Client: An arginine on one helix of my target meets both chains of an antibody Fv. The target is a Mesorhizobium recombinase family protein, possibly a single domain of it.

Target sequence: MSIEEADRFAQTVLPIIASIQVSGIASLRGLAIALNNRGVRTARGGRWQVSNVRNILARQSPANLLL

Starting Fv: VH: EVQLVESGGGLVQPGGSLRLSCAASGFTFRRYLMNWVRQAPGKGLEWVGEIFSFYYNTTTHYAESVKGRFTISRDDSKNSLYLQMNSLKTEDTAVYYCARVRDNPGGESSNDGSLDPWGQGTTVTVSS VL: DIVMTQTPLSLSVTPGQPASISCKSSQSLVDDDGDTYLNWVLQKPGQSPQRLIYEVSNRASGVPDRFSGSGSGTDFTLKISRVEAEDVGVYYCMQTKDEFTFGQGTKLEIK

The two are predicted to dock like this:
Amino acid sequence: MSIEEADRFAQTVLPIIASIQVSGIASLRGLAIALNNRGVRTARGGRWQVSNVRNILARQSPANLLL
Amino acid sequence: EVQLVESGGGLVQPGGSLRLSCAASGFTFRRYLMNWVRQAPGKGLEWVGEIFSFYYNTTTHYAESVKGRFTISRDDSKNSLYLQMNSLKTEDTAVYYCARVRDNPGGESSNDGSLDPWGQGTTVTVSS
Amino acid sequence: DIVMTQTPLSLSVTPGQPASISCKSSQSLVDDDGDTYLNWVLQKPGQSPQRLIYEVSNRASGVPDRFSGSGSGTDFTLKISRVEAEDVGVYYCMQTKDEFTFGQGTKLEIK
Repeated sequence: MSIEEADRFAQTVLPIIASIQVSGIASLRGLAIALNNRGVRTARGGRWQVSNVRNILARQSPANLLL
Repeated sequence: EVQLVESGGGLVQPGGSLRLSCAASGFTFRRYLMNWVRQAPGKGLEWVGEIFSFYYNTTTHYAESVKGRFTISRDDSKNSLYLQMNSLKTEDTAVYYCARVRDNPGGESSNDGSLDPWGQGTTVTVSS
Repeated sequence: DIVMTQTPLSLSVTPGQPASISCKSSQSLVDDDGDTYLNWVLQKPGQSPQRLIYEVSNRASGVPDRFSGSGSGTDFTLKISRVEAEDVGVYYCMQTKDEFTFGQGTKLEIK
């Protein structure tokens, strides 16, 4: 997967994670479970685990998360 | 150059408190998950906890041995990471390192998850 | 917690000879996408830890090619094809699939 593809995927998922956090779920494991329960899959179609959540958070853009 | 510099270590009595700082430079600090890792004299590495900023929220996780006594915080506007240590015990004596969770900025699909860089460490001694 | 077990805990090697360090995890370090969350960290005498190998087999920048990592699932190996004096230190395996945990460390010495 290219840099551009990975970044585009992150941009689709990061807002979903933000919504989950607003509901009060903040732990990495809790976020993984919530994503799976909503039918969201990883970029390659897998289920979310702590490592996957940590990975996607590491791709957040410092300049554009709120804009 | 990417750099992490810890400070604030010292000698403290059991039951006391100490606050460690980690100054970051050379990267966009807000973007990264950060960790504290400690090493008791003559011992191996022990994870203490992690913190990440995401949108308006900051999330922390702690090793069971420090939960309730230690608090990790960050100030993204100052590129700084903090470790507040309360109710210190002699077994908390260690060198404390801050470390950055490495992302995969080269465009690979996977995060490598490793810690890079590590700071030089700051020594905490808890002794009567 | 995922427990990481290293063997041996101490290793004494003649310069120019190979070295091998085993790391076993209590759970698979592979996610559903096939990514494996195993890293190696080196701490040289008197220094802070440094990243050595990430994602099983990838050398960090500046790490010589005499270092290689391999393995899958729960069984991993770090090899040094020809040990040099600068390789002395303590080697830790580390998993990043869940809350970070480290092996006990393997001290490498020159004999």

What surrounds that arginine?

Consultant: That is target R54, numbering each chain sequentially rather than by an antibody scheme. It forms a salt bridge with heavy-chain E50, lies against heavy-chain L33 and light-chain F100, and hydrogen-bonds to the CDR-L3 backbone. Elsewhere, CDR-H2 aromatics cover hydrophobic helix residues, and CDR-L1 aspartates meet the target's T42–R47 loop. Structures and binding changes here are computed, not measured, and reflect how a model rates each variant's interface.

Client: What happens in the first round, with heavy-chain E50T?

Consultant: Predicted binding is reduced. The glutamate pairs with target R54 and touches L28, while the mutant cannot be placed reliably. Short, neutral threonine probably cannot replace that salt bridge.

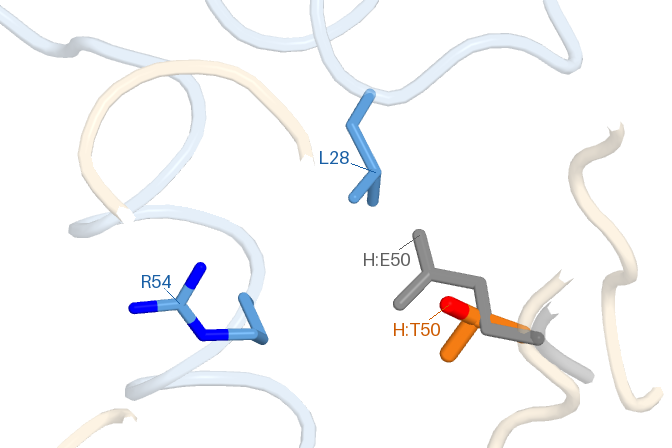
Heavy-chain E50T near target L28 and R54, with the old side chain gray, the new one orange and target residues blue. Here and below, any dashes link polar atoms that lie close in one sampled model; the discussion ignores those that don't recur across predictions.

Client: And light-chain D31L?

Consultant: It comes out behind in the prediction. This CDR-L1 aspartate hydrogen-bonds to target N52, which a leucine side chain cannot do. That is a plausible cause, though the mutant's pose is uncertain.

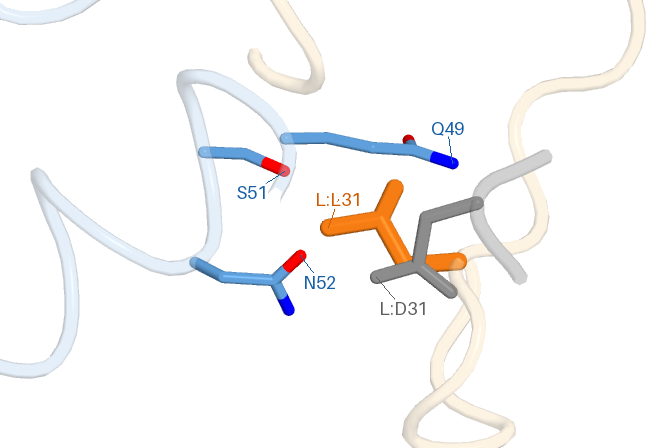
Light-chain D31L beside target Q49, S51 and N52.

Client: How does heavy-chain R31Y fare?

Consultant: It is predicted to bind worse. The CDR-H1 arginine only grazes target A58, Q60 and P62. With no dependable structure for tyrosine, the contacts leave the loss unexplained.

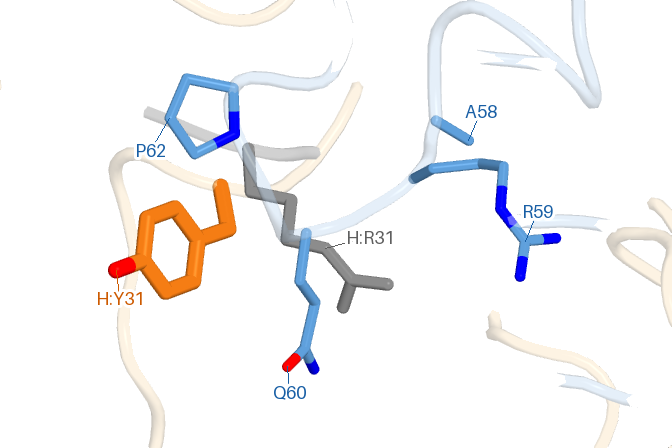
Heavy-chain R31Y with target A58, R59, Q60 and P62.

Client: What about light-chain D32E?

Consultant: Predicted binding is essentially unchanged, so the starting design remains the parent, the best so far. Glutamate keeps the charge, the contact with target R47 and the hydrogen bond to its backbone. Contact with target G46 goes, as does the bond from light-chain Y37 to target N55, at little apparent cost.

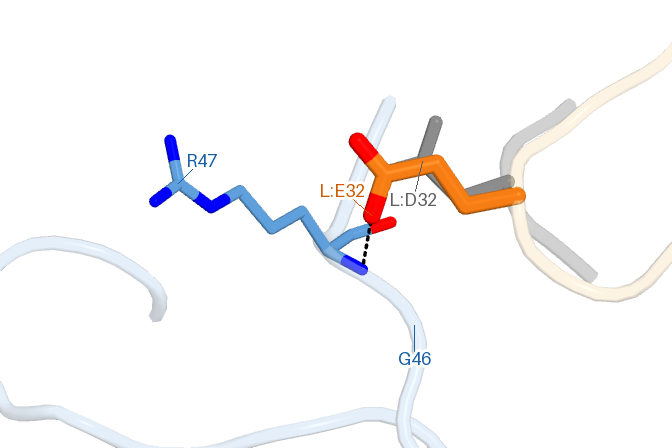
Light-chain D32E next to target G46 and R47.

Client: What does heavy-chain N57L do?

Consultant: Predicted binding is improved, and this becomes the parent. The CDR-H2 asparagine hardly reaches target Q21, whereas leucine rests against both Q21 and V22. A nonpolar side chain likely suits the valine and the glutamine's methylene groups.

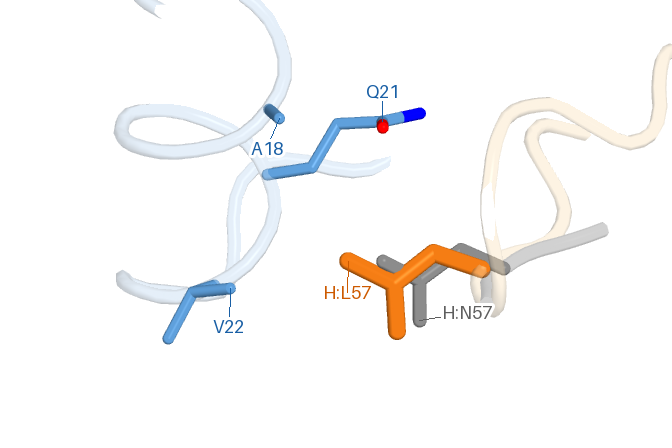
Heavy-chain N57L alongside target A18, Q21 and V22.

Client: And heavy-chain S110Q?

Consultant: The predicted effect is neutral, and the mutation is not kept. The CDR-H3 serine has no consistent partner, while glutamine reaches target R59. An added contact need not be an advantage.

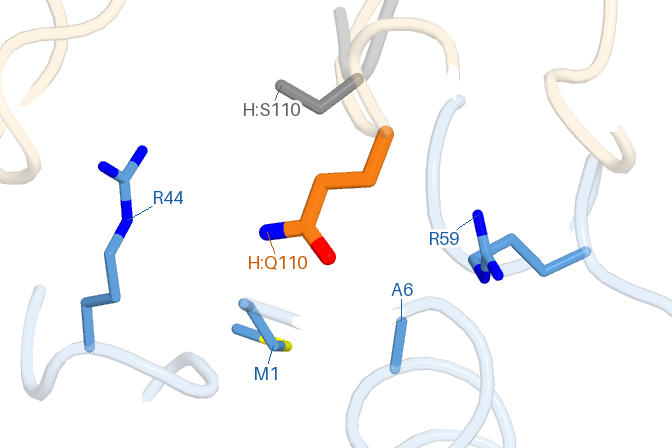
Heavy-chain S110Q with target M1, A6, R44 and R59.

Client: How does light-chain D32Q compare with the parent?

Consultant: It falls behind in the prediction. In this parent, the aspartate touches target G46, bonds to the R47 backbone and forms a salt bridge with R47. Glutamine merely leans on that arginine. Elsewhere, heavy-chain L57 loses target V22 and heavy-chain D103 gains target A58. Since similarly sized glutamate is tolerated, the negative charge seems to matter.

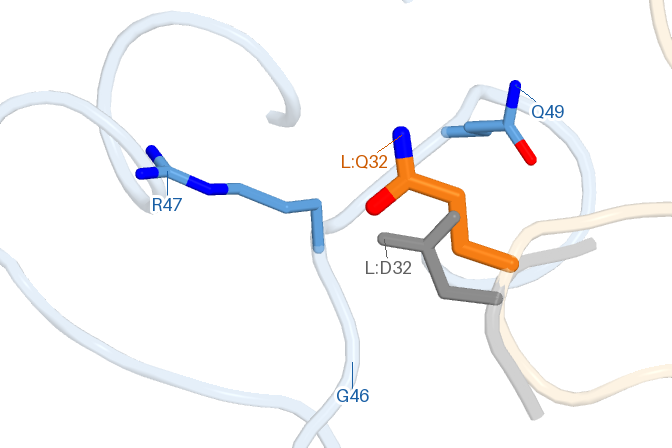
Light-chain D32Q near target G46, R47 and Q49.

Client: What comes of heavy-chain R31W?

Consultant: It is predicted to bind better and is carried forward. Where arginine skims target A58 and Q60, tryptophan lies along Q60, S61 and P62. Heavy-chain T59 and H61 also gain hydrogen bonds to the target backbone at A26 and L28, respectively, while heavy-chain T59 loses its bond to target Q21 and heavy-chain L57 leaves target V22. The broad indole may cover this patch especially well. Aromaticity alone seems insufficient, given tyrosine's result in an earlier parent.

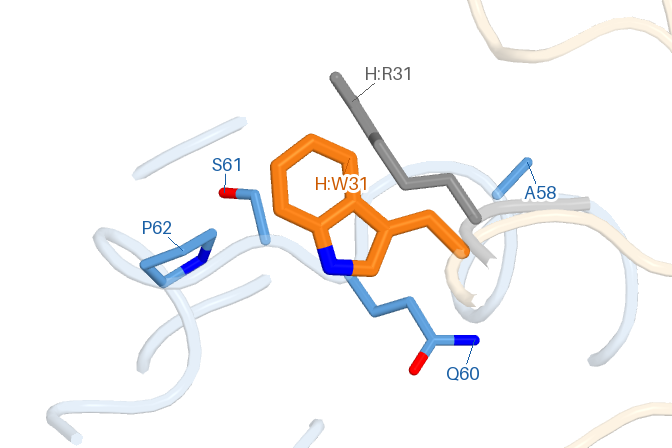
Heavy-chain R31W beside target A58, Q60, S61 and P62.

Client: And the round with light-chain K97L?

Consultant: The predicted effect is positive, giving a new parent. This CDR-L3 position keeps its backbone-to-backbone hydrogen bond with target S51 but gives up lysine's contact with Q49. The light-chain D32 backbone now bonds to target Q49, while light-chain D31 loses touch with that residue and heavy-chain H61 loses target S27 and L28. Leucine adds no contact itself, so the benefit may come from removing a long, positive side chain beside an arginine-rich surface.

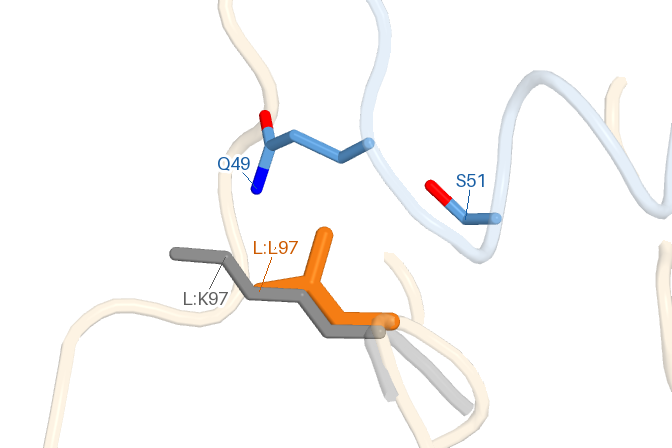
Light-chain K97L with target Q49 and S51.

Client: What about light-chain D33Y?

Consultant: Predicted binding is sharply reduced. The aspartate sits against target R44 and hydrogen-bonds to T42 and the G46 backbone. The mutant yields no trustworthy pose, but a bulky, uncharged ring probably cannot fit this polar loop or reproduce those bonds.

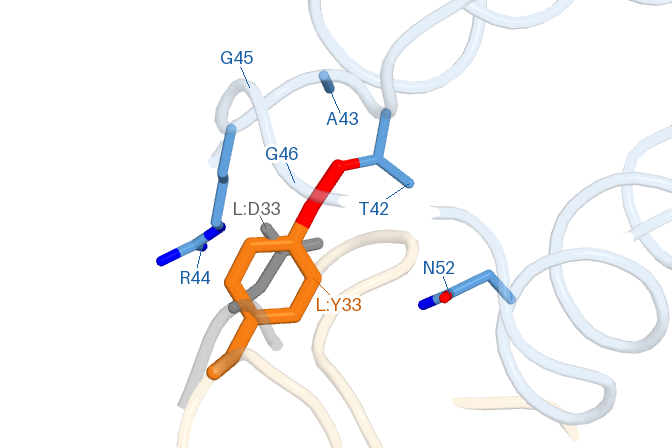
Light-chain D33Y by target T42, R44, G46 and N52.

Client: How does light-chain L97S do?

Consultant: It is about level in the prediction, so leucine stays. Serine retains the backbone bond to target S51 and adds a hydrogen bond to Q49. Among other shifts, light-chain D32 loses its bond to target Q49, and light-chain E99 its salt bridge to target R29. The tie suggests that leucine's hydrophobicity is dispensable.

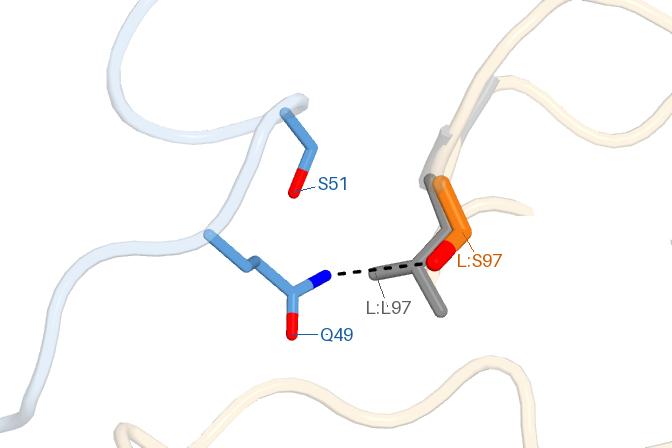
Light-chain L97S next to target Q49 and S51.

Client: And heavy-chain E50D?

Consultant: The predicted effect is negative. The salt bridge to target R54 disappears, and aspartate only brushes L28. It has glutamate's charge but one methylene less, so together with threonine it suggests that this position needs an acid with enough reach.

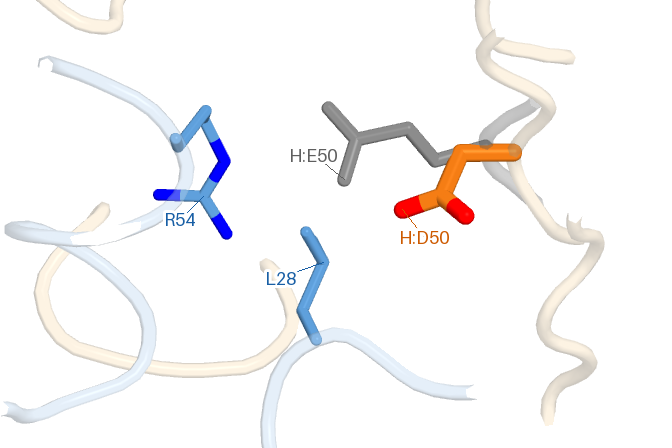
Heavy-chain E50D near target L28 and R54.

Client: What happens with heavy-chain R102K?

Consultant: Predicted binding hardly moves, and the parent stands. The CDR-H3 arginine has only a glancing contact with target A58, and lysine has no persistent one. Heavy-chain N104 picks up target N55 and R59 without evident benefit.

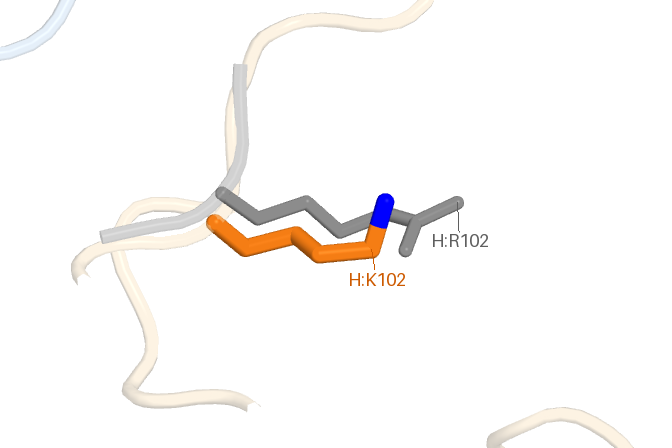
Heavy-chain R102K, with no target residue close enough to draw.

Client: And heavy-chain L33F?

Consultant: It is predicted to bind about as well as the parent and is not adopted. Here the CDR-H1 leucine touches target L57, and phenylalanine extends to L28 and R54 too. However, heavy-chain V101 loses target R54, heavy-chain N111 loses packing against target N55, and light-chain E99 loses its salt bridge. Gains and losses may cancel.

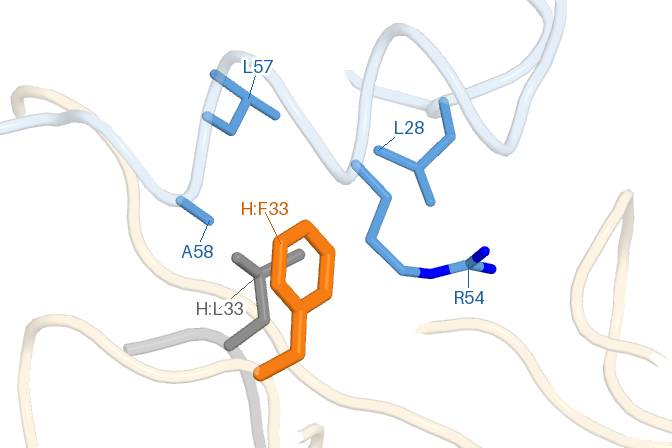
Heavy-chain L33F among target L28, R54, L57 and A58.

Client: What does light-chain L97F do?

Consultant: It is predicted to bind worse. The backbone bond to target S51 survives, but phenylalanine presses against Q49, and light-chain D32 loses its bond there. Lysine also lies against target Q49, so larger side chains may crowd a spot where leucine and serine fit.

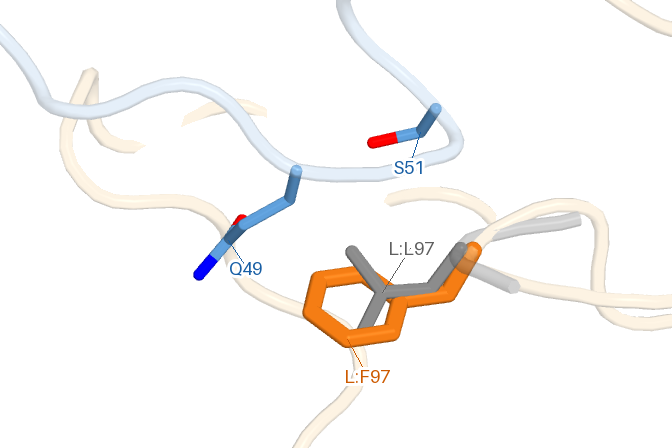
Light-chain L97F beside target Q49 and S51.

Client: Which design is best overall?

Consultant: The one carrying heavy-chain R31W and N57L with light-chain K97L. It comes out far ahead of the start in the prediction, with moderate confidence in its modelled interface.

Its sequence: VH: EVQLVESGGGLVQPGGSLRLSCAASGFTFRWYLMNWVRQAPGKGLEWVGEIFSFYYLTTTHYAESVKGRFTISRDDSKNSLYLQMNSLKTEDTAVYYCARVRDNPGGESSNDGSLDPWGQGTTVTVSS VL: DIVMTQTPLSLSVTPGQPASISCKSSQSLVDDDGDTYLNWVLQKPGQSPQRLIYEVSNRASGVPDRFSGSGSGTDFTLKISRVEAEDVGVYYCMQTLDEFTFGQGTKLEIK

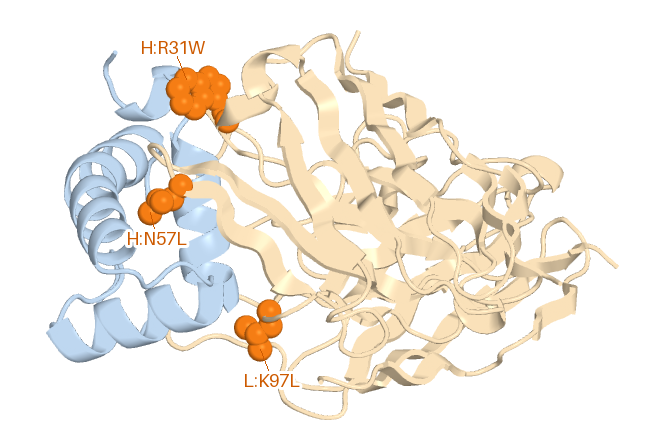
The whole final complex, with the target pale blue, the binder pale orange and side chains that differ from the start as orange spheres.

Client: So what does this target want from a binder?

Consultant: The predictions favor well-placed acids facing its arginines and polar groups: glutamate at heavy-chain 50 for target R54, aspartate at light-chain 31 for target N52, either acid at light-chain 32 for target R47, and especially aspartate at light-chain 33 for the target's T42–G46 loop.

They also favor leucine at heavy-chain 57 near target Q21 and V22, and tryptophan at heavy-chain 31 along target Q60–P62. Heavy-chain F52 and F54 cover the hydrophobic helix surface, although no mutation tests them. Light-chain 97 holds target S51 through its backbone and does best with leucine or serine.

The predictions argue against neutralizing those acids, shortening heavy-chain E50, and placing tyrosine at heavy-chain 31 or lysine or phenylalanine at light-chain 97. Extra contact alone, as at heavy-chain 33 or 110, brings no predicted gain.